# An antibody Fv against a DUF2442 domain

The target was a DUF2442 domain-containing protein from Cytophagales.

Target sequence, whose residues carry no prefix: MHAIIDIIHIEPFKLTLKFESGEIRNVDLQKKLIEWGENPKSKFADLKEPKNFLKVKIDPEFQSLVWDNGIDLCPDFLFELGI

Starting Fv, with heavy (H:) and light (L:) chains each numbered sequentially: VH: EVQLQQSGAELVRAGSSVKMSCKASGYTFTDYVMNWVKQRPGQGLEWIGYISSKSGRIKYNEKFKGKTTLTVDKSSSTAYMQLRSLTSEDSAVYFCARSKIRPKLLTLEYWGQGTTLTVSS VL: DISMTQGTSSLSARLGDRVTISCRASQDIGLILNWYQQKPDGTVSLLIYYANKLHSGVPSRFSGSGSGTDYSLTISTLEQEDIATYFCQQVVMSPTTFGGGTKLEIK

None of these binders was made or assayed; all structures and binding effects are predictions.

## The light-chain edge and the target's Glu61 loop

The first step combined L:G30S and L:S94W. L:Gly30 had only grazed Phe77 and Glu80, and L:Ser94 had brushed Asp72. The variant was predicted to bind far worse. No reliable pose emerged, so neither mutation could be singled out, although a bulky indole may have been hard to accommodate beside Asp72.

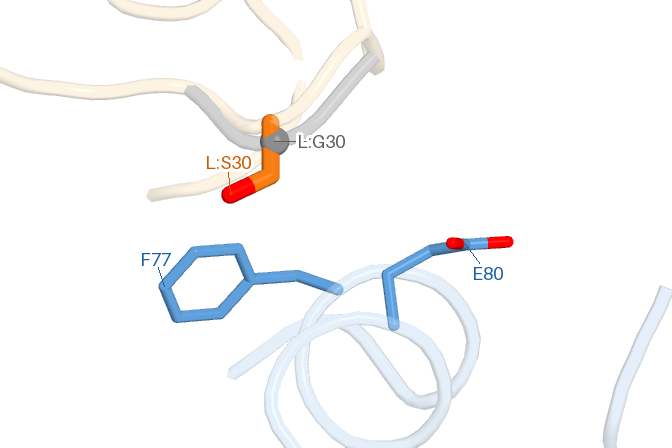
L:G30S near Phe77 and Glu80, with the old side chain gray, the new one orange and target residues blue. Here and below, any dashes link polar atoms that lie close in one sampled model; a bond that most other predictions lack is treated as absent in the text.

H:S55A removed a CDR-H2 hydroxyl that hydrogen-bonded to Glu61. This mutation sharply reduced predicted binding. Alanine hardly reached Glu61, and H:Arg102 traded its hydrogen bond to Gln63 for one to the Glu61 backbone. The carboxylate probably depended on the serine as a donor, a role no methyl group can fill.

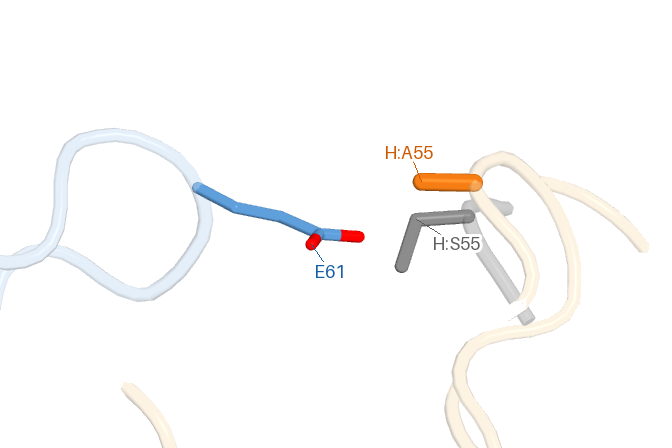
H:S55A beside Glu61.

L:Q27W replaced a CDR-L1 glutamine that lay against Trp36 and hydrogen-bonded to it. The model indicated a better binder. Tryptophan gave up the hydrogen bond but covered both Glu35 and Trp36, suggesting that this helical surface favored nonpolar packing. The variant became the reference.

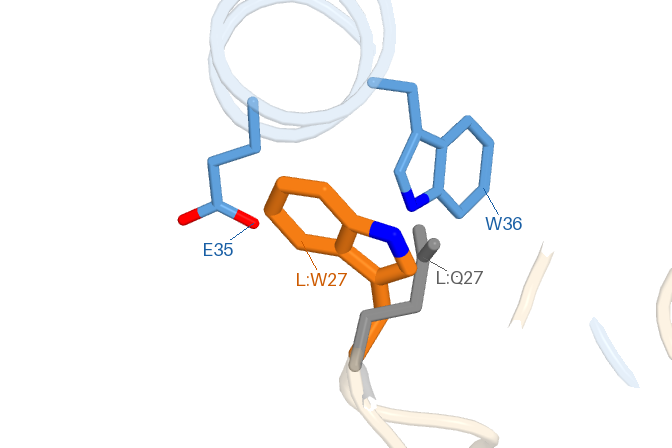
L:Q27W with Glu35 and Trp36.

The next step paired H:S52P with L:Y50M. H:Ser52 had bonded to Glu61 and touched Phe62, while L:Tyr50, in CDR-L2, had rested on Asp76 and Glu80, hydrogen-bonding to the latter. The predicted outcome was a loss of affinity. Proline still touched Glu61 and Phe62, and methionine reached only Asp76. Each mutation removed a hydroxyl from a carboxylate, so either could have been responsible.

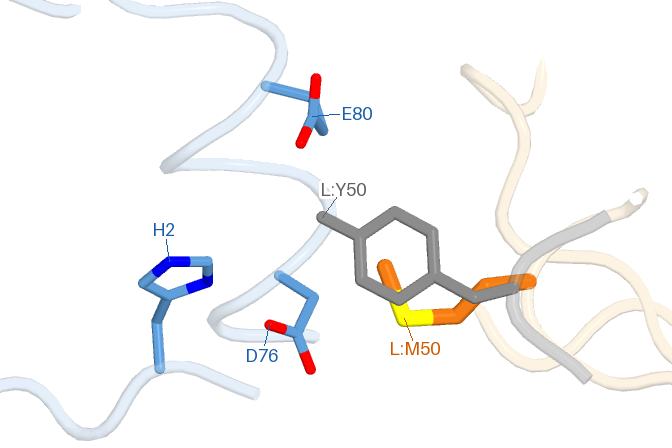
L:Y50M with His2, Asp76 and Glu80.

## The heavy-chain loops and the target's acidic residues

H:K104Y changed a CDR-H3 lysine that formed a salt bridge with Asp72 and met Phe62 through both packing and a backbone hydrogen bond. It seemed inconsequential for predicted binding. Tyrosine lay against Asp76 instead, while H:Arg102 gained contacts with Glu61 and Phe62, perhaps offsetting the losses. The lysine was retained.

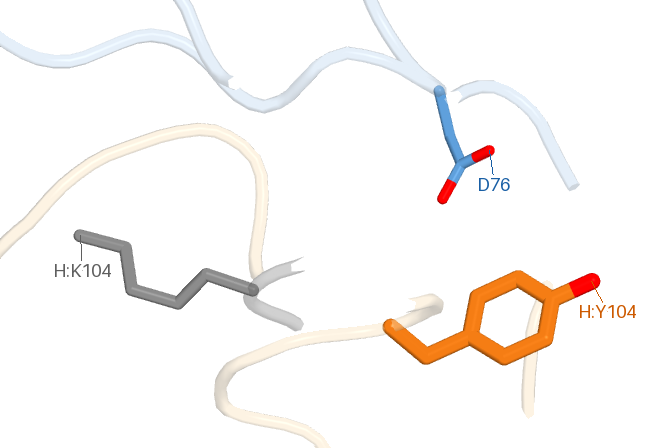
H:K104Y near Asp76, with the old binder laid onto the new pose.

H:S52H and H:S55D replaced both serines that bonded to Glu61. Computationally, the variant bound much less favorably than the reference. Histidine preserved its bond, but aspartate found no stable partner, and the salt bridge from H:Arg57 to Glu61 disappeared. Charge repulsion was a plausible cause, and, as with alanine, position 55 had lost its donor. The histidine's share remained unknown.

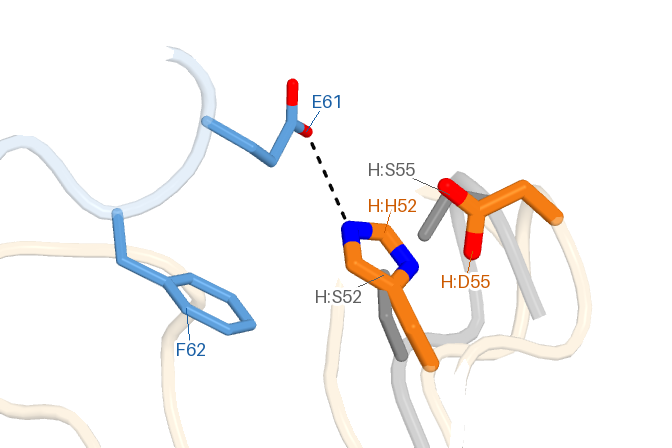
H:S52H and H:S55D with Glu61 and Phe62.

H:I101T and L:G30D altered an isoleucine that rested on Glu61 and Phe62 and the glycine near Phe77 and Glu80. The variant was expected to bind about equally well. Threonine kept only Phe62, whereas aspartate touched Phe77 and formed a salt bridge with Lys32. A gain may have balanced a loss, or both may have mattered little. Neither was kept.

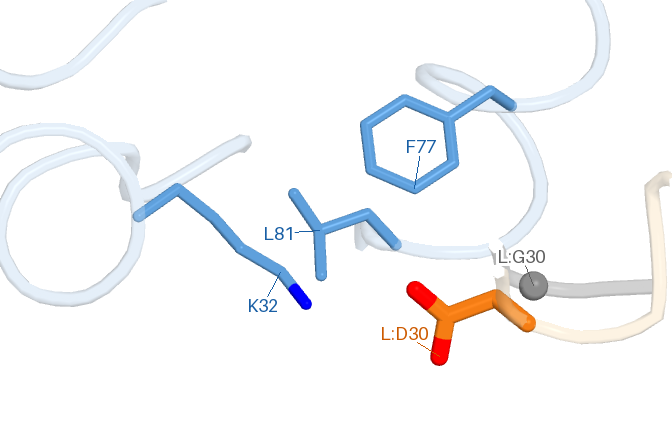
L:G30D with Lys32, Phe77 and Leu81.

H:R57S and L:Y50S shortened two large side chains. The arginine had formed salt bridges with Asp59 and Glu61 and touched Phe62, and the tyrosine had engaged Asp76 and Glu80. Together, the mutations reduced computed binding. H:Ser57 scarcely reached the target and L:Ser50 made no lasting contact, so serine was probably too short at one or both sites.

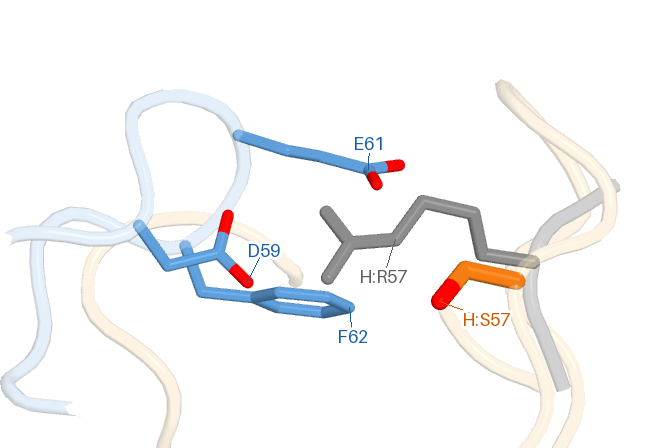
H:R57S with Asp59, Glu61 and Phe62.

## CDR-L3, CDR-H3 and the target's nonpolar surface

H:R102K came with L:M93W. The arginine had touched and hydrogen-bonded to Gln63, while the methionine, in CDR-L3, lay against Trp36, Phe44 and Leu73. The prediction pointed to a better binder. Lysine packed against Glu61 and Gln63, and tryptophan kept all three of methionine's partners. Its broad ring may have filled that hydrophobic patch more fully, though its effect was not isolated. Both mutations entered the reference.

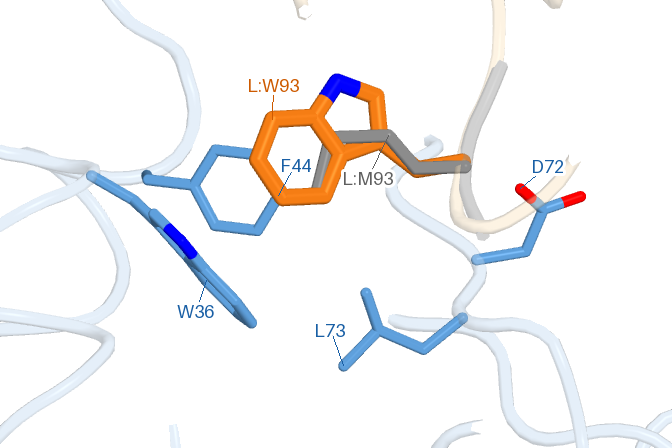
L:M93W with Trp36, Phe44, Asp72 and Leu73.

H:K104Y was then tried with H:L105P. The lysine still engaged Phe62 and Asp72, and the leucine touched Met1. A gain of affinity was predicted. Tyrosine now lay across Ser64, Asp72, Leu73, Cys74 and Pro75, hydrogen-bonding to Asp72, while proline met Phe62. New salt bridges joined H:Lys59 to Asp72 and H:Lys102 to Glu20. Since tyrosine alone had been neutral, proline may have shaped the loop to seat it, although the preceding step's mutations could also have helped. This variant became the reference.

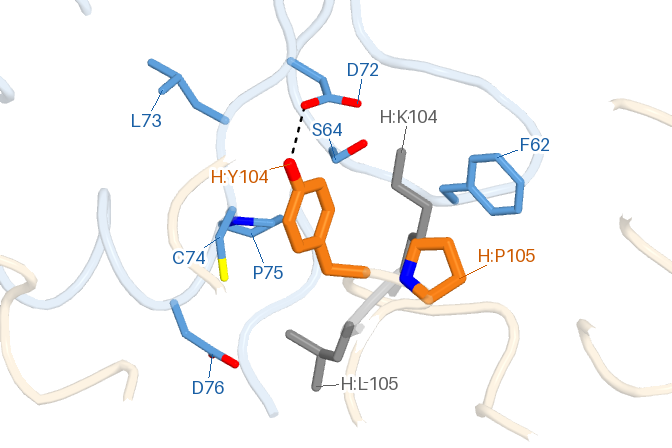
H:K104Y and H:L105P with Phe62, Ser64 and the stretch from Asp72 to Asp76.

H:P103R was combined with the reversion L:W27Q. The proline had nestled against Met1, His2, Ala3 and Pro75, and the tryptophan against Glu35 and Trp36. The pair appeared strongly unfavorable to predicted binding. Arginine gained a backbone hydrogen bond with Phe62 but kept only Met1 of proline's partners, and glutamine hardly met Trp36. Thinner packing at both sites was the likely cost.

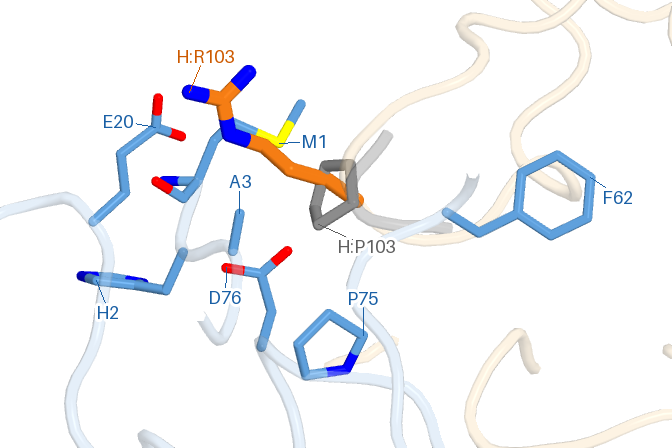
H:P103R with Met1, His2, Ala3, Phe62 and Pro75.

H:Y104R and L:W27L replaced the tyrosine spanning Ser64 and Asp72 to Pro75, and the tryptophan on Glu35 and Trp36. In the computation, the variant compared very unfavorably with the reference. Leucine preserved both contacts, whereas arginine kept only Cys74 and a salt bridge with Asp72. This cast suspicion on position 104, where an ion pair may have been a poor substitute for a well-seated ring.

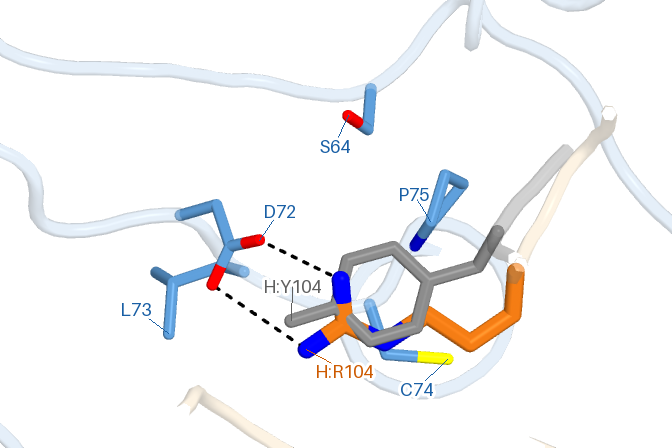
H:Y104R with Ser64, Asp72, Leu73, Cys74 and Pro75.

## Around the target's Asp72, N terminus and helices

H:K59M removed a CDR-H2 amine that bonded to the Gly70 backbone and paired with Asp72. The variant was predicted to bind about as well as the reference, which stayed unchanged. Methionine only skimmed Asp72. The lysine's interactions may have been worth little more than the hydration given up to form them.

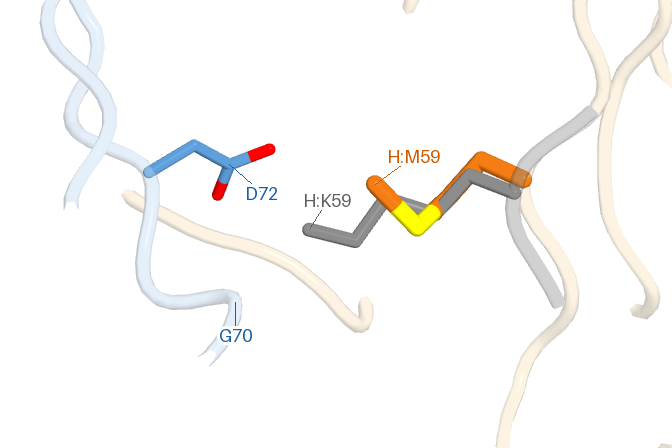
H:K59M with Gly70 and Asp72.

H:P103R was next paired with L:Y50W. The proline sat against the N terminus and Pro75, while the tyrosine now touched Met1, His2, Asp76 and Glu80, with a hydrogen bond to the last. These mutations lowered modelled binding. Arginine again packed only against Met1, and tryptophan lost Glu80 while keeping the rest. A poor fit for the long arginine, the missing hydroxyl, or both could explain the decline.

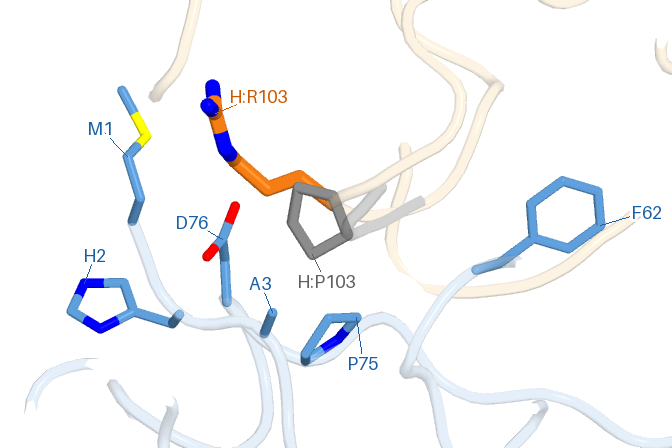
H:P103R with Met1, His2, Ala3, Pro75 and Asp76.

H:Y104R and L:Y50L removed two tyrosines, one centered on Asp72 to Pro75 and the other linking the N terminus to Asp76 and Glu80. The model indicated a far worse binder. Arginine again held only Asp72 and Cys74, and leucine only Asp76. Both rings had covered surface that their replacements left bare, which probably accounted for the loss.

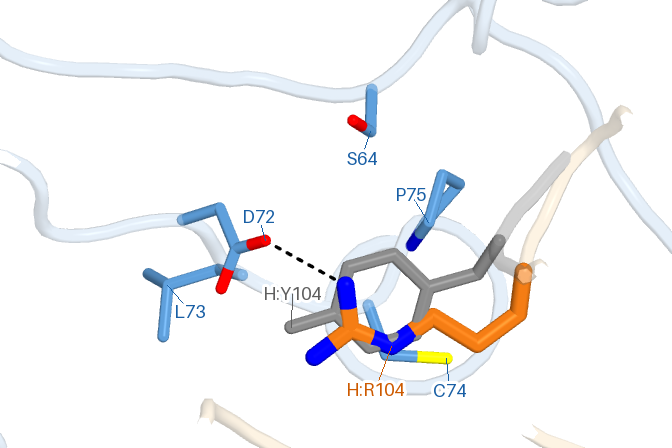
H:Y104R beside Ser64 and the stretch from Asp72 to Pro75.

H:P103A trimmed the proline that touched Met1, His2, Ala3 and Pro75. Predicted affinity was essentially unchanged, and proline was retained. Alanine kept Ala3 and Pro75, both of which arginine had lost. The site therefore seemed to accept a compact side chain without requiring the proline ring.

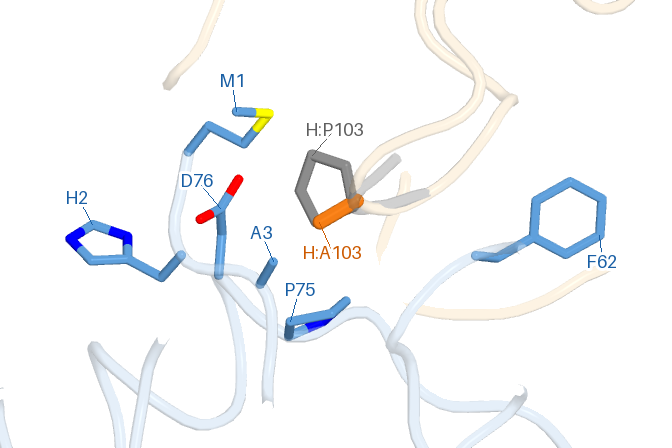
H:P103A with Met1, His2, Ala3 and Pro75.

L:Y50T was joined by L:V92K. The tyrosine had reached Met1, His2, Asp76 and Glu80, while the valine packed against Phe77 and shared a backbone hydrogen bond with Cys74. The pair seemed highly detrimental to computed binding. Threonine had no persistent contact, whereas lysine kept valine's interactions and added Trp36. Losing the tyrosine, placing a charge between aromatic rings, or both may have been responsible.

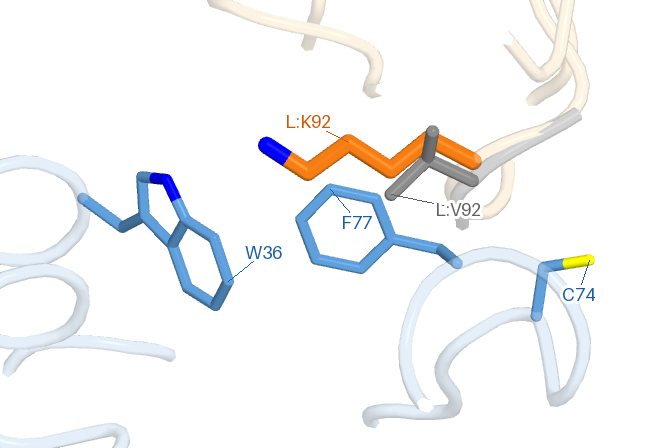
L:V92K with Trp36, Cys74 and Phe77.

L:W27I replaced the tryptophan lying on Glu35 and Trp36. Computationally, the variant bound comparably to the reference and was not adopted. Isoleucine touched only Trp36, and L:Tyr50 moved its hydrogen bond from Glu80 to Asp76. Nonpolar contact with Trp36 was apparently sufficient, with or without an aromatic ring.

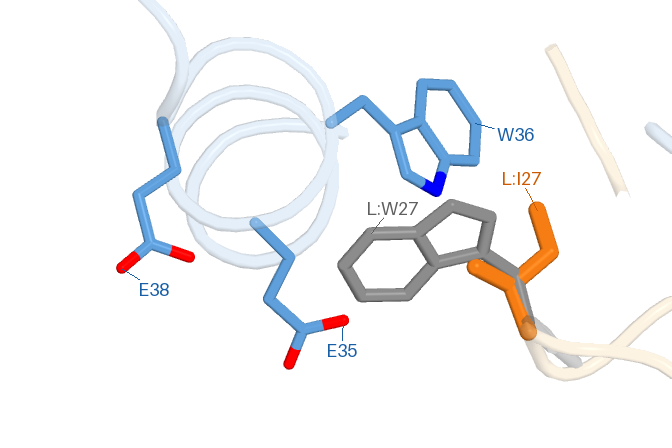
L:W27I with Glu35, Trp36 and Glu38.

## The assembled interface

The best design carried L:Q27W, L:M93W, H:R102K, H:K104Y and H:L105P. It had a confidently modelled interface and was predicted to bind far better than the starting Fv.

Final sequence: VH: EVQLQQSGAELVRAGSSVKMSCKASGYTFTDYVMNWVKQRPGQGLEWIGYISSKSGRIKYNEKFKGKTTLTVDKSSSTAYMQLRSLTSEDSAVYFCARSKIKPYPLTLEYWGQGTTLTVSS VL: DISMTQGTSSLSARLGDRVTISCRASWDIGLILNWYQQKPDGTVSLLIYYANKLHSGVPSRFSGSGSGTDYSLTISTLEQEDIATYFCQQVVWSPTTFGGGTKLEIK

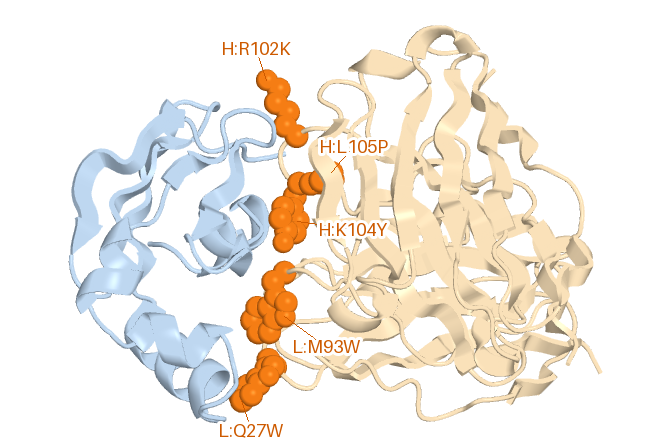
The final complex, with the target pale blue, the binder pale orange and side chains that differ from the start as orange spheres.

The predictions favored hydrogen-bond donors around the target's Glu61, most clearly H:Ser55, accompanied by H:Ser52 and H:Arg57. They also favored nonpolar cover for Trp36, with tryptophan or isoleucine at position 27 of the light chain. L:Trp93 against Trp36, Phe44 and Leu73 arrived together with H:Lys102, and the two shared the credit. In CDR-H3, the preferred arrangement was a compact residue at position 103, followed by H:Tyr104 over Asp72 to Pro75 and H:Pro105 against Phe62. Every variant lacking L:Tyr50 was predicted to bind worse, though each carried a second mutation.

The clearest thing to avoid was removing the donor at heavy-chain position 55. Arginine at heavy-chain position 103 or 104 was also disfavored in every pairing tried, and the salt bridge from H:Lys59 appeared dispensable. Despite the target's many acidic residues, the predictions favored well-placed hydroxyls and close packing over added positive charge.